The target was levanase from Arthrobacter, an enzyme that cleaves the fructose polymer levan; the sequence used may be a single domain of it.

Target sequence: MIDPTALTRTVAYTELDVDGIRSVAGGGAVQLIEITFVPGSADEFGLVIRGNGNEGTRIGIRPGDGRLLVDRTVSGNTAFHGAFSSIDTAPLRAMDGAYRLRIFVDHCSVEIFAQDGEVTLTELIFPDPSGTGVSLYTTGGTAKVASLRLTTLA

The starting design was a helical minibinder of 74 residues: RRLRLALRARLRRAFYRALQRLLRAYFPYFKSVEELREFLRELRREAKASGMDAENAKIFDRVARRAIRRFEAR

Backbone model:
């Protein structure tokens, strides 16, 4: 018999340099993503989850504006109601020069705890069910991912 | 510990919170209960198409009924 807790999969990375777009292994539809960003020169850095082609849910940090954002404008079917397509934001500041996120990803939701839970965003999403991609990204420069851990439920 | 079970419980709470947050944000803008019902039907359809499971469907339906009752009591 397989222990249900033995059905999780974990993929981990350290010290990733990001300049543009960088796909990572270990994505999924139901997962916990733990990531620490160290800012570089980029205007914005973050990740796209539930990726499928050009679709996905973008989770970004703009250090110059002090904002965390969740962008649902291309996260799957956003046309069913005009109120759904949005970019939601929350104030966010570096802690010890870094940004730590814990991201709970599910079929129809994402919940982000930033800086050990000092900032939280919770969003409904409606991605393509086959969308499992995770990519890291920057705009206008570079950033570093000091650590990344993806724990996926089967 | 029991990471899988804890993560599932966490994800059910996240779905509940995400749904409540969306409804709270848009609740003042519905002009009629019929408009709210239409929104909820569309939302449920998209959630099912995206893979909402039976337990989250129960959560959805409970929240939806409460939202309709709250709107009708206004």
């Amino acid at each position: 018999m397989i222990d249900p807790t033995a059905l999780t999969r974990t993929v981990a990375y350290t010290e990733l340099d990001v300049d543009g777009i960088r796909s990572v292994a270990g994505g999924g539809a139901v997962q916990l993503i733990e990531i620490t960003f160290v800012p570089g020169s980029a205007d914005e850095f973050g990740l796209v989850i539930r990726g499928n082609g050009n679709e996905g849910t973008r989770i970004g940090i703009r250090p110059g504006d002090g904002r965390l954002l969740v962008d649902r404008t291309v996260s799957g079917n956003t046309a069913f109601h005009g109120a759904f397509s949005s970019i939601d934001t929350a104030p966010l500041r570096a802690m010890d020069g870094a940004y730590r996120l814990r991201i709970f990803v599910d079929h129809c939701s994402v919940e982000i705890f930033a800086q050990d839970g000092e900032v939280t965003l919770t969003e409904l999403i409606f991605p393509d069910p086959s969308g499992t991609g995770v990519s890291l990204y920057t705009t206008g420069g570079t950033a570093k991912v000091a650590s990344l851990r993806l724990t996926t439920l089967a | 510990r029991r990471l899988r079970l804890a993560l599932r419980a966490r994800l059910r709470r996240a779905f509940y919170r995400a749904l409540q947050r969306l409804l709270r944000a848009y609740f003042p803008y519905f002009k009629s209960v019929e408009e709210l019902r239409e929104f909820l039907r569309e939302l449920r359809r998209e959630a099912k198409a995206s893979g909402m499971d039976a337990e989250n469907a129960k959560i959805f339906d409970r929240v939806a009924r409460r939202a309709i009752r709250r709107f009708e009591a206004r």

The target's site combined strands bearing Phe104, Glu111 and Leu124 with loops bearing Phe80 and Phe126. The binder's first helix lay mainly along the strands, and its second against the loops. All structures and binding effects here were model predictions, so experiments might show something different.

## Trial 1

Variant Y26I had a predicted affinity that roughly matched the start, which remained the running best. On the binder's first helix, Tyr26 had rested against target Ala83 and hydrogen-bonded to its backbone. Isoleucine gave up that bond but touched both His81 and Ala83, suggesting that the bond was dispensable.

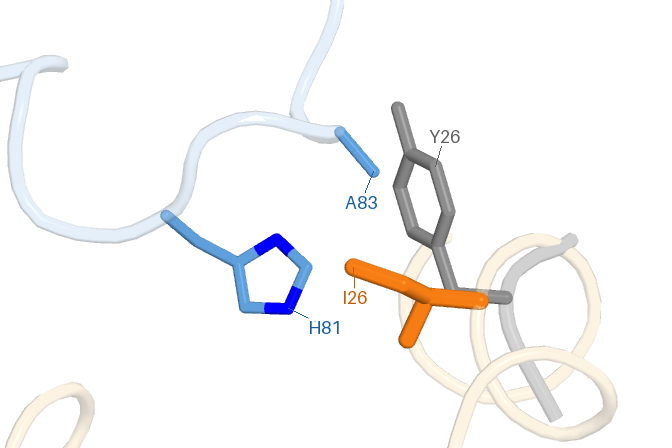
Y26I beside target His81 and Ala83, with the old side chain gray, the new one orange and target residues blue. In every panel, a dashed line is a polar contact in that particular model; the description keeps to bonds found in a majority of the models.

## Trial 2

Bearing E42K/L43T/E46F/A49L, the binder was predicted to bind with little change in strength, and the swaps were dropped. On its second helix, positions 42 and 43 largely withdrew from target Phe80. Binder Phe46 lost glutamate's hydrogen bond to target Asn77 but still lay against Asn77, Phe80 and Phe126. Its aromatic ring may have offset the thinner packing nearby.

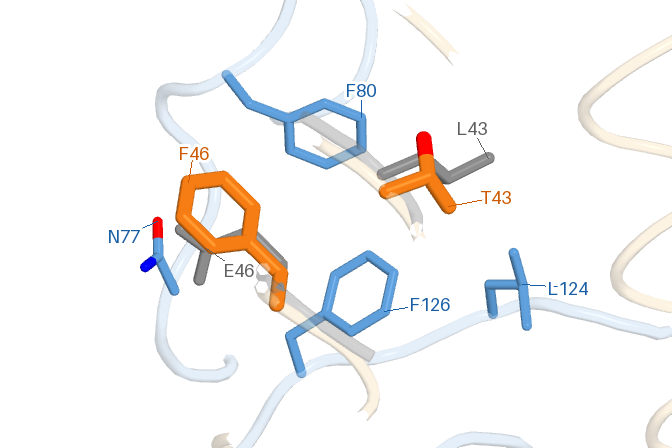
E46F and L43T with target Asn77, Phe80, Leu124 and Phe126.

## Trial 3

As for R17P/L22G/F39I/L43K, the binder ended up binding far worse in the prediction, and could not be placed reliably. The swaps removed binder Arg17, the salt-bridge partner of target Glu111, and put proline and glycine, both poor helix formers, into the first helix. A charged lysine also replaced the leucine facing target Phe80, Leu124 and Phe126. Any of these could have contributed.

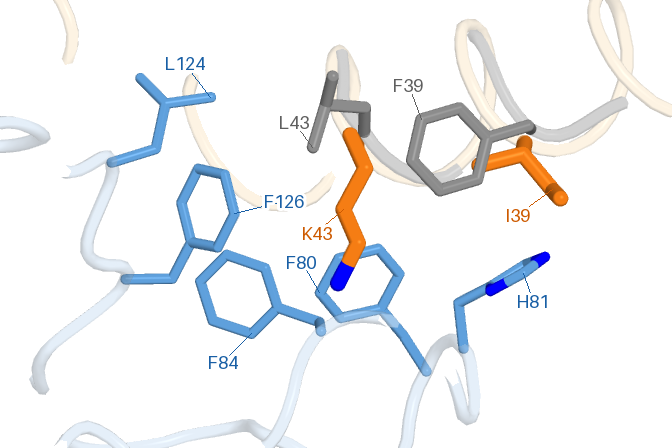
L43K and F39I, laid onto the earlier design's pose, with target Phe80, His81, Phe84, Leu124 and Phe126.

## Trial 4

The change R4Q/A18V/L19M/Y26K loosened the binder's predicted hold. Binder Val18 met target Thr122, Glu123 and Leu124 as alanine had, Met19 reached Leu124, and Lys26 kept the backbone bond to Ala83 without tyrosine's packing. Branched valine may have fitted poorly in a helix so close to the strand, but no swap was isolated.

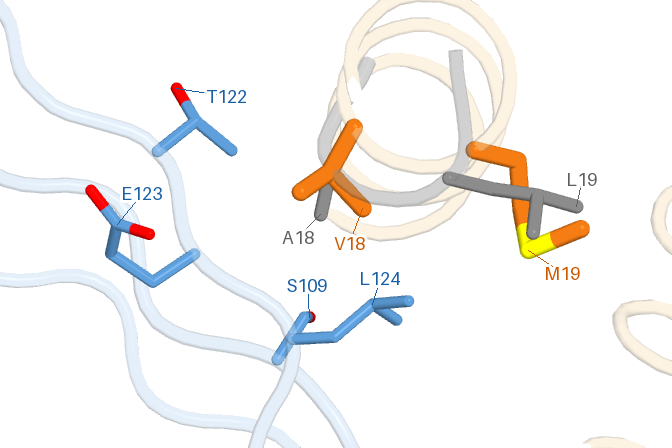
A18V and L19M with target Thr122, Glu123 and Leu124.

## Trial 5

Variant L3M left predicted affinity level with the running best and was not kept. In the binder's N-terminal loop, Leu3 had only grazed target Thr8 and Thr151, and methionine made no lasting contact. The position appeared peripheral.

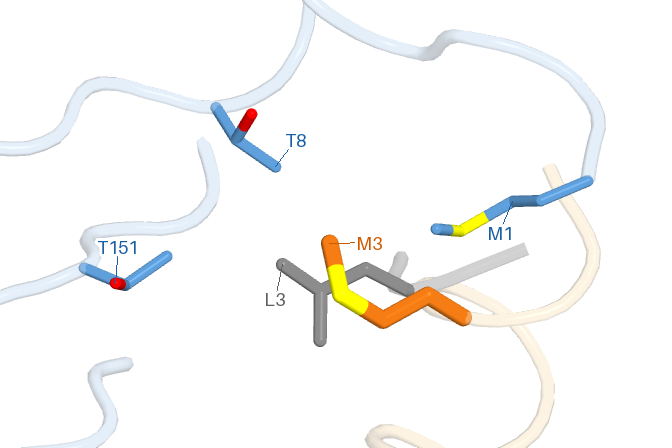
L3M near target Met1, Thr8 and Thr151.

## Trial 6

With L22G alone, the binder was predicted to bind less strongly. Its Leu22 had covered target Leu124, whereas glycine had no side chain to offer. Binder Leu19 picked up contact with Leu124, apparently too little to compensate. Lost hydrophobic packing and a more flexible helix were both plausible causes.

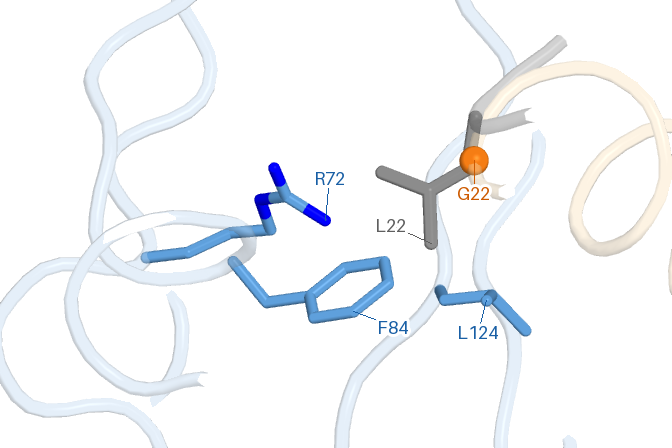
L22G with target Arg72, Phe84 and Leu124.

## Trial 7

With A14K, the binder ended up binding far worse in the model. Its Ala14, on the first helix, had sat against target Glu111. Lysine added a salt bridge to Asp106, a hydrogen bond to Ser109 and packing against Phe104 and Val110. These contacts looked favorable, but squeezing a long, charged side chain into a close approach probably cost more than they returned.

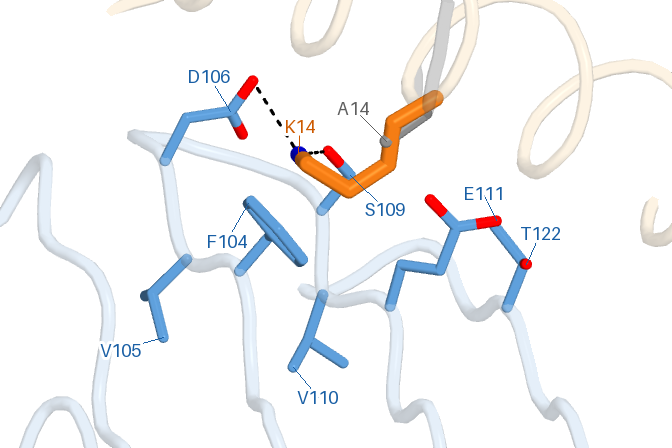
A14K among target Phe104, Asp106, Ser109, Val110 and Glu111.

## Trial 8

The change E42Q made the predicted hold neither tighter nor looser, and was set aside. Binder Gln42 lay against target Phe80 just as glutamate had, so the negative charge seemed unimportant there.

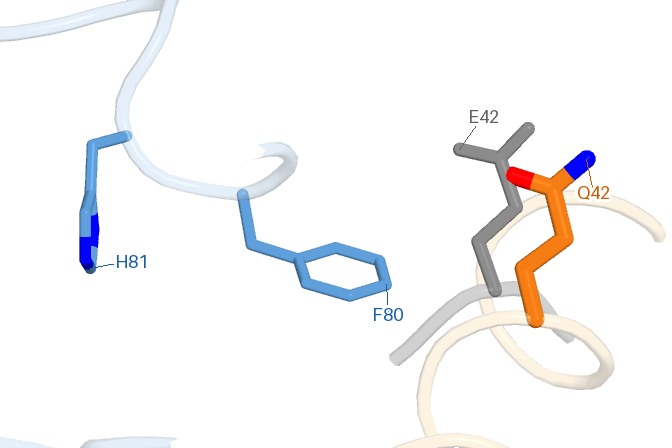
E42Q beside target Phe80 and His81.

## Trial 9

Variant R21K increased predicted affinity and became the running best. On the binder's first helix, Arg21 had merely brushed target Leu121, Thr122 and Glu123. Lysine formed salt bridges with Asp88 and Glu123 and a hydrogen bond to the Thr122 backbone. Since the charge was unchanged, the gain likely came from a shorter side chain whose compact amino group fitted among these partners.

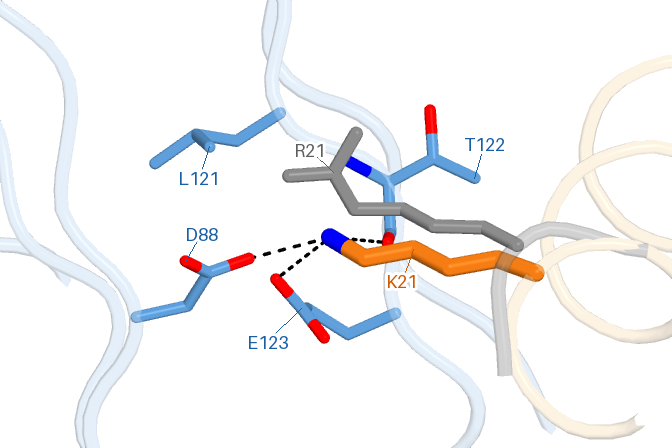
R21K with target Asp88, Leu121, Thr122 and Glu123.

## Trial 10

Bearing R1L/A18Y/L19Q/E46T, the binder was predicted to bind far less strongly, with no dependable docked position. Bulky tyrosine replaced binder Ala18, which had fitted against target Glu123 and Leu124, while threonine replaced the Glu46 that had bonded to target Asn77. Crowding at position 18 was a reasonable suspect, though unproven.

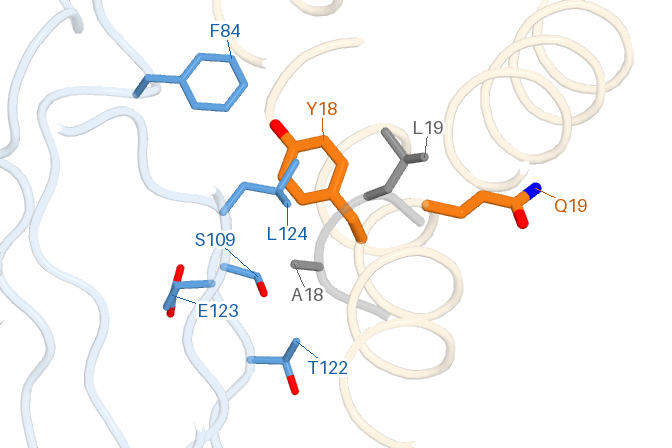
A18Y and L19Q with target Phe84, Thr122, Glu123 and Leu124.

## Trial 11

As for L22F, predicted binding was about as good as before, and the swap was not adopted at this point. Binder Phe22 kept leucine's contact with target Leu124 and also reached Phe84. Taken with the glycine result, this suggested that the position needed hydrophobic bulk, which either side chain supplied.

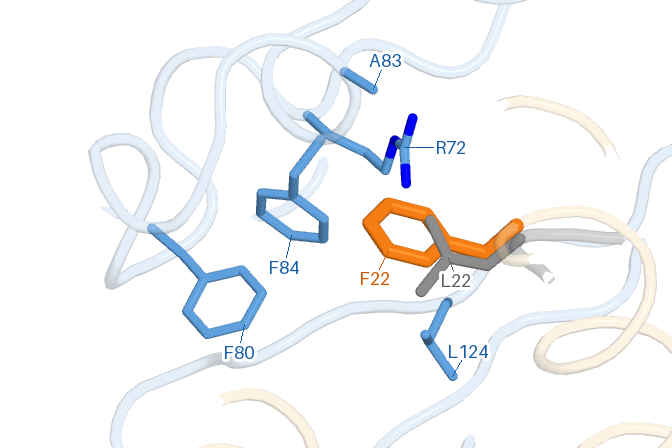
L22F with target Phe80, Phe84 and Leu124.

## Trial 12

The change K21F gave a looser predicted hold. Binder Phe21 scarcely reached target Thr122 and could replace neither lysine's backbone hydrogen bond nor its salt bridges to Asp88 and Glu123. This supported the idea that the acidic pair rewarded a well-placed positive charge.

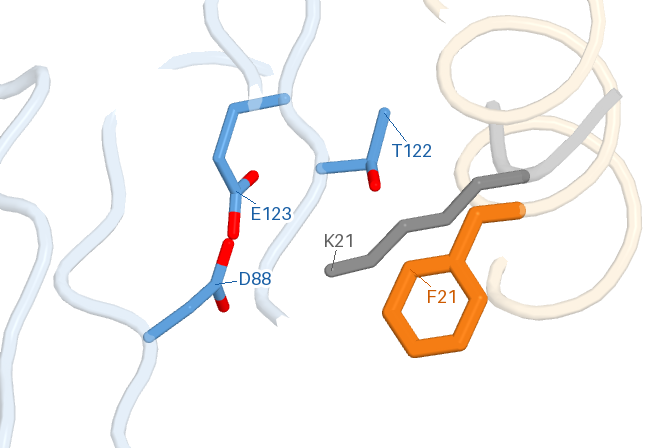
K21F with target Asp88, Thr122 and Glu123.

## Trial 13

Variant R4P roughly matched the running best in predicted affinity and did not replace it. Binder Arg4 had leaned on target Leu7 and Leu153, and proline touched Thr8 instead. Lying in the loop before the first helix, the position could presumably take proline without disrupting the fold.

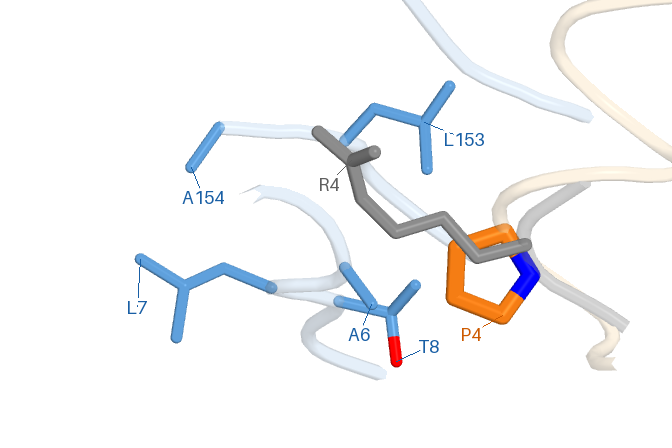
R4P near target Leu7, Thr8 and Leu153.

## Trial 14

Carrying R1H/A25K/A49P/G51R, the binder was predicted to bind much more weakly. Its Ala25 had touched target Phe84, whereas Lys25 brought a positive charge close to target Arg72. Proline entered the binder's second helix, and neighboring Ser50 lost its packing on target Phe126, although Arg51 reached Pro129. Repulsion and helix distortion may both have mattered.

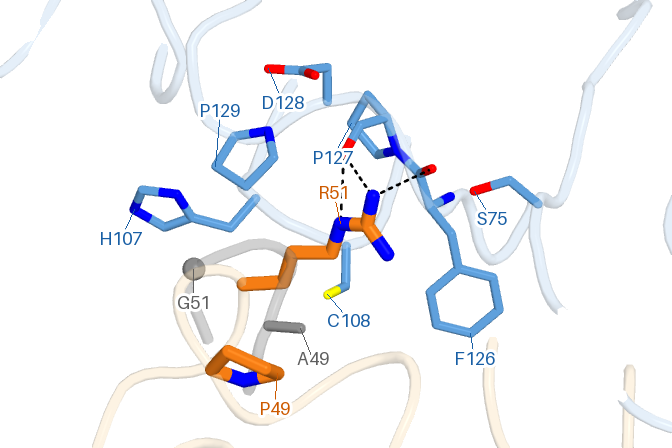
G51R and A49P near target His107, Phe126, Pro127 and Pro129.

## Trial 15

With L7A/A14M/E46I/A47P, the binder ended up with worse predicted binding. Shortening binder Leu7 removed most of its contact with target Leu32, Phe104 and Leu153. Binder Met14 pressed into the region lysine had occupied earlier, Ile46 lost the bond to target Asn77, and Pro47 risked kinking the second helix. The result fitted crowding at position 14 without isolating it.

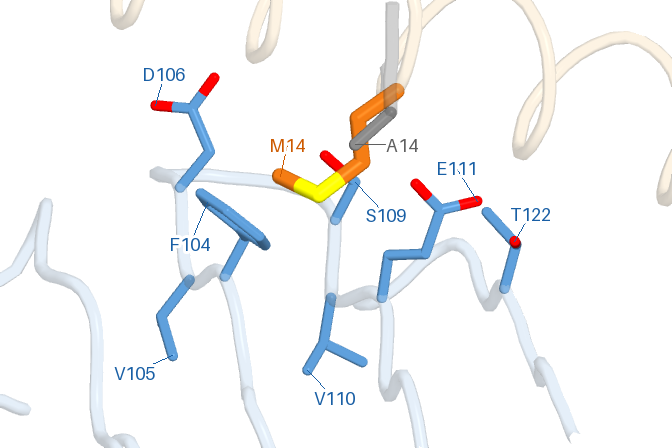
A14M among target Phe104, Asp106, Ser109 and Glu111.

## Trial 16

The change R4P/A14G/L22F/G51E tightened the predicted hold, and all four swaps entered the running best. Binder Gly14 only skimmed target Ser109, Glu111 and Thr122, while Phe22 still covered Leu124. In the loop after the second helix, Glu51 settled against target His107 and Pro129, and Ser50 gained a backbone hydrogen bond to Phe126.

R4P and L22F had each been neutral alone. That pointed toward extra room at position 14 or new contact at position 51, though the swaps may have worked together.

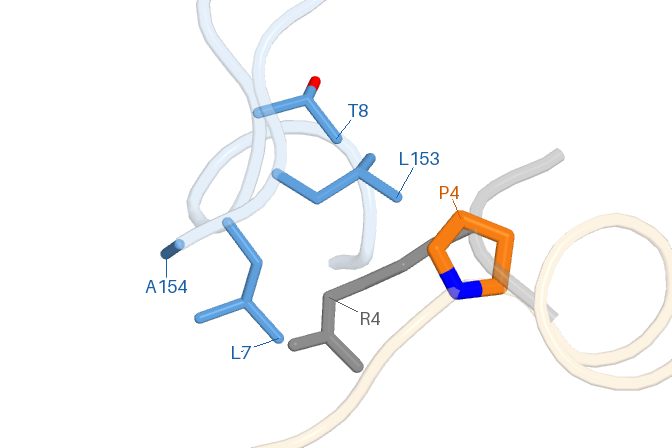
R4P near target Leu7, Thr8, Leu153 and Ala154.

## Trial 17

Variant F15T/E46Y/A47I/E51S sharply decreased predicted affinity. Binder Thr15 traded phenylalanine's packing on target Cys108 and Leu124 for hydrogen bonds to Asp106 and Ser109. Binder Tyr46 bonded to the backbone of target Phe126 and Pro127, while Ser50 lost its bonds there; Ile47 left Phe126, and Ser51 left Pro129. The new polar contacts apparently could not repay these losses.

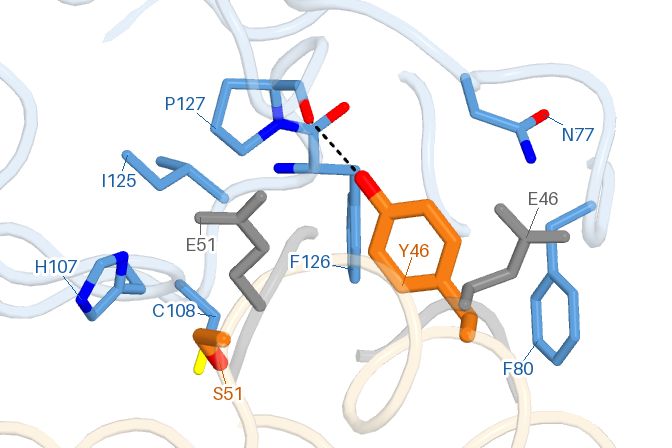
E46Y and E51S with target Asn77, His107, Phe126 and Pro127.

## Trial 18

Bearing A49R, the binder had essentially unchanged predicted binding strength, so the swap was left out. Its Ala49 had hardly touched target Pro129, and arginine reached the Phe126 backbone with a hydrogen bond. At the rim of the interface, that bond may have been worth little more than one to water.

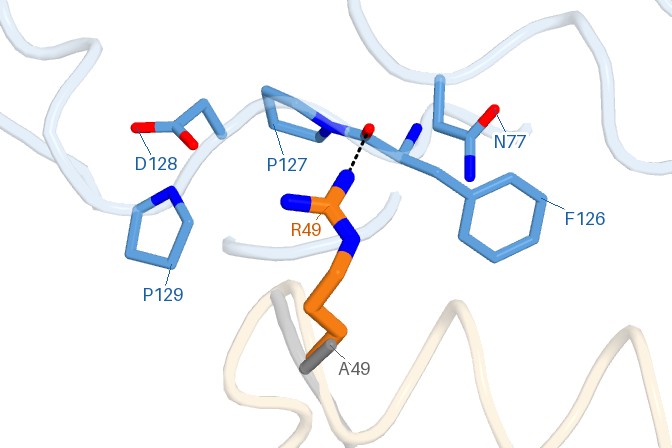
A49R near target Phe126, Pro127, Asp128 and Pro129.

## The final design

The best design overall came from trial 16 and carried R4P/A14G/R21K/L22F/G51E. It was predicted to bind better than the start, with a confidently modelled interface.

Final sequence: RRLPLALRARLRRGFYRALQKFLRAYFPYFKSVEELREFLRELRREAKASEMDAENAKIFDRVARRAIRRFEAR

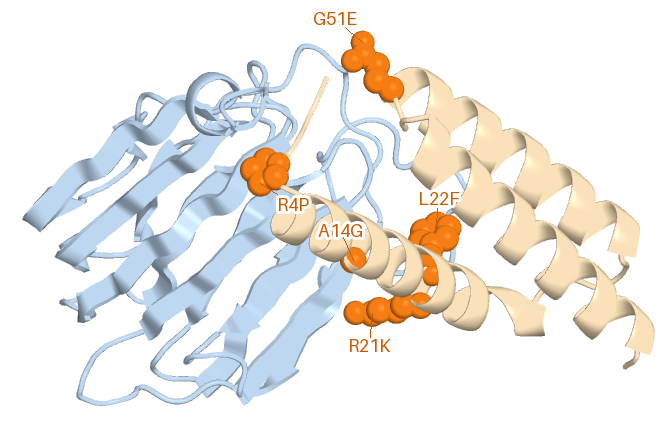
The final complex, with the target pale blue, the binder pale orange and side chains that differ from the start as orange spheres.

The predictions favored hydrophobic cover of target Leu124, Phe80 and Phe126, supplied by binder Phe15, Leu19, Phe22, Phe39 and Leu43, with binder Leu7 and Leu11 against target Phe104. Position 22 accepted leucine or phenylalanine but suffered with glycine. The clearest single gain was binder Lys21 between target Asp88 and Glu123, where it outperformed arginine and phenylalanine. Binder Arg17 paired with target Glu111, Ser50 bonded to the backbone of target Phe126 and Pro127, and Glu51 met target His107 and Pro129, though none was tested alone.

The predictions also favored glycine or alanine at binder position 14 and, less certainly, alanine at 18, while positions 3, 4, 26, 42 and 49 tolerated the single swaps tried. They argued against long side chains at 14 and, on evidence from combined swaps only, against prolines within the helices, a positive charge beside target Arg72, and trading hydrophobic packing for extra hydrogen bonds.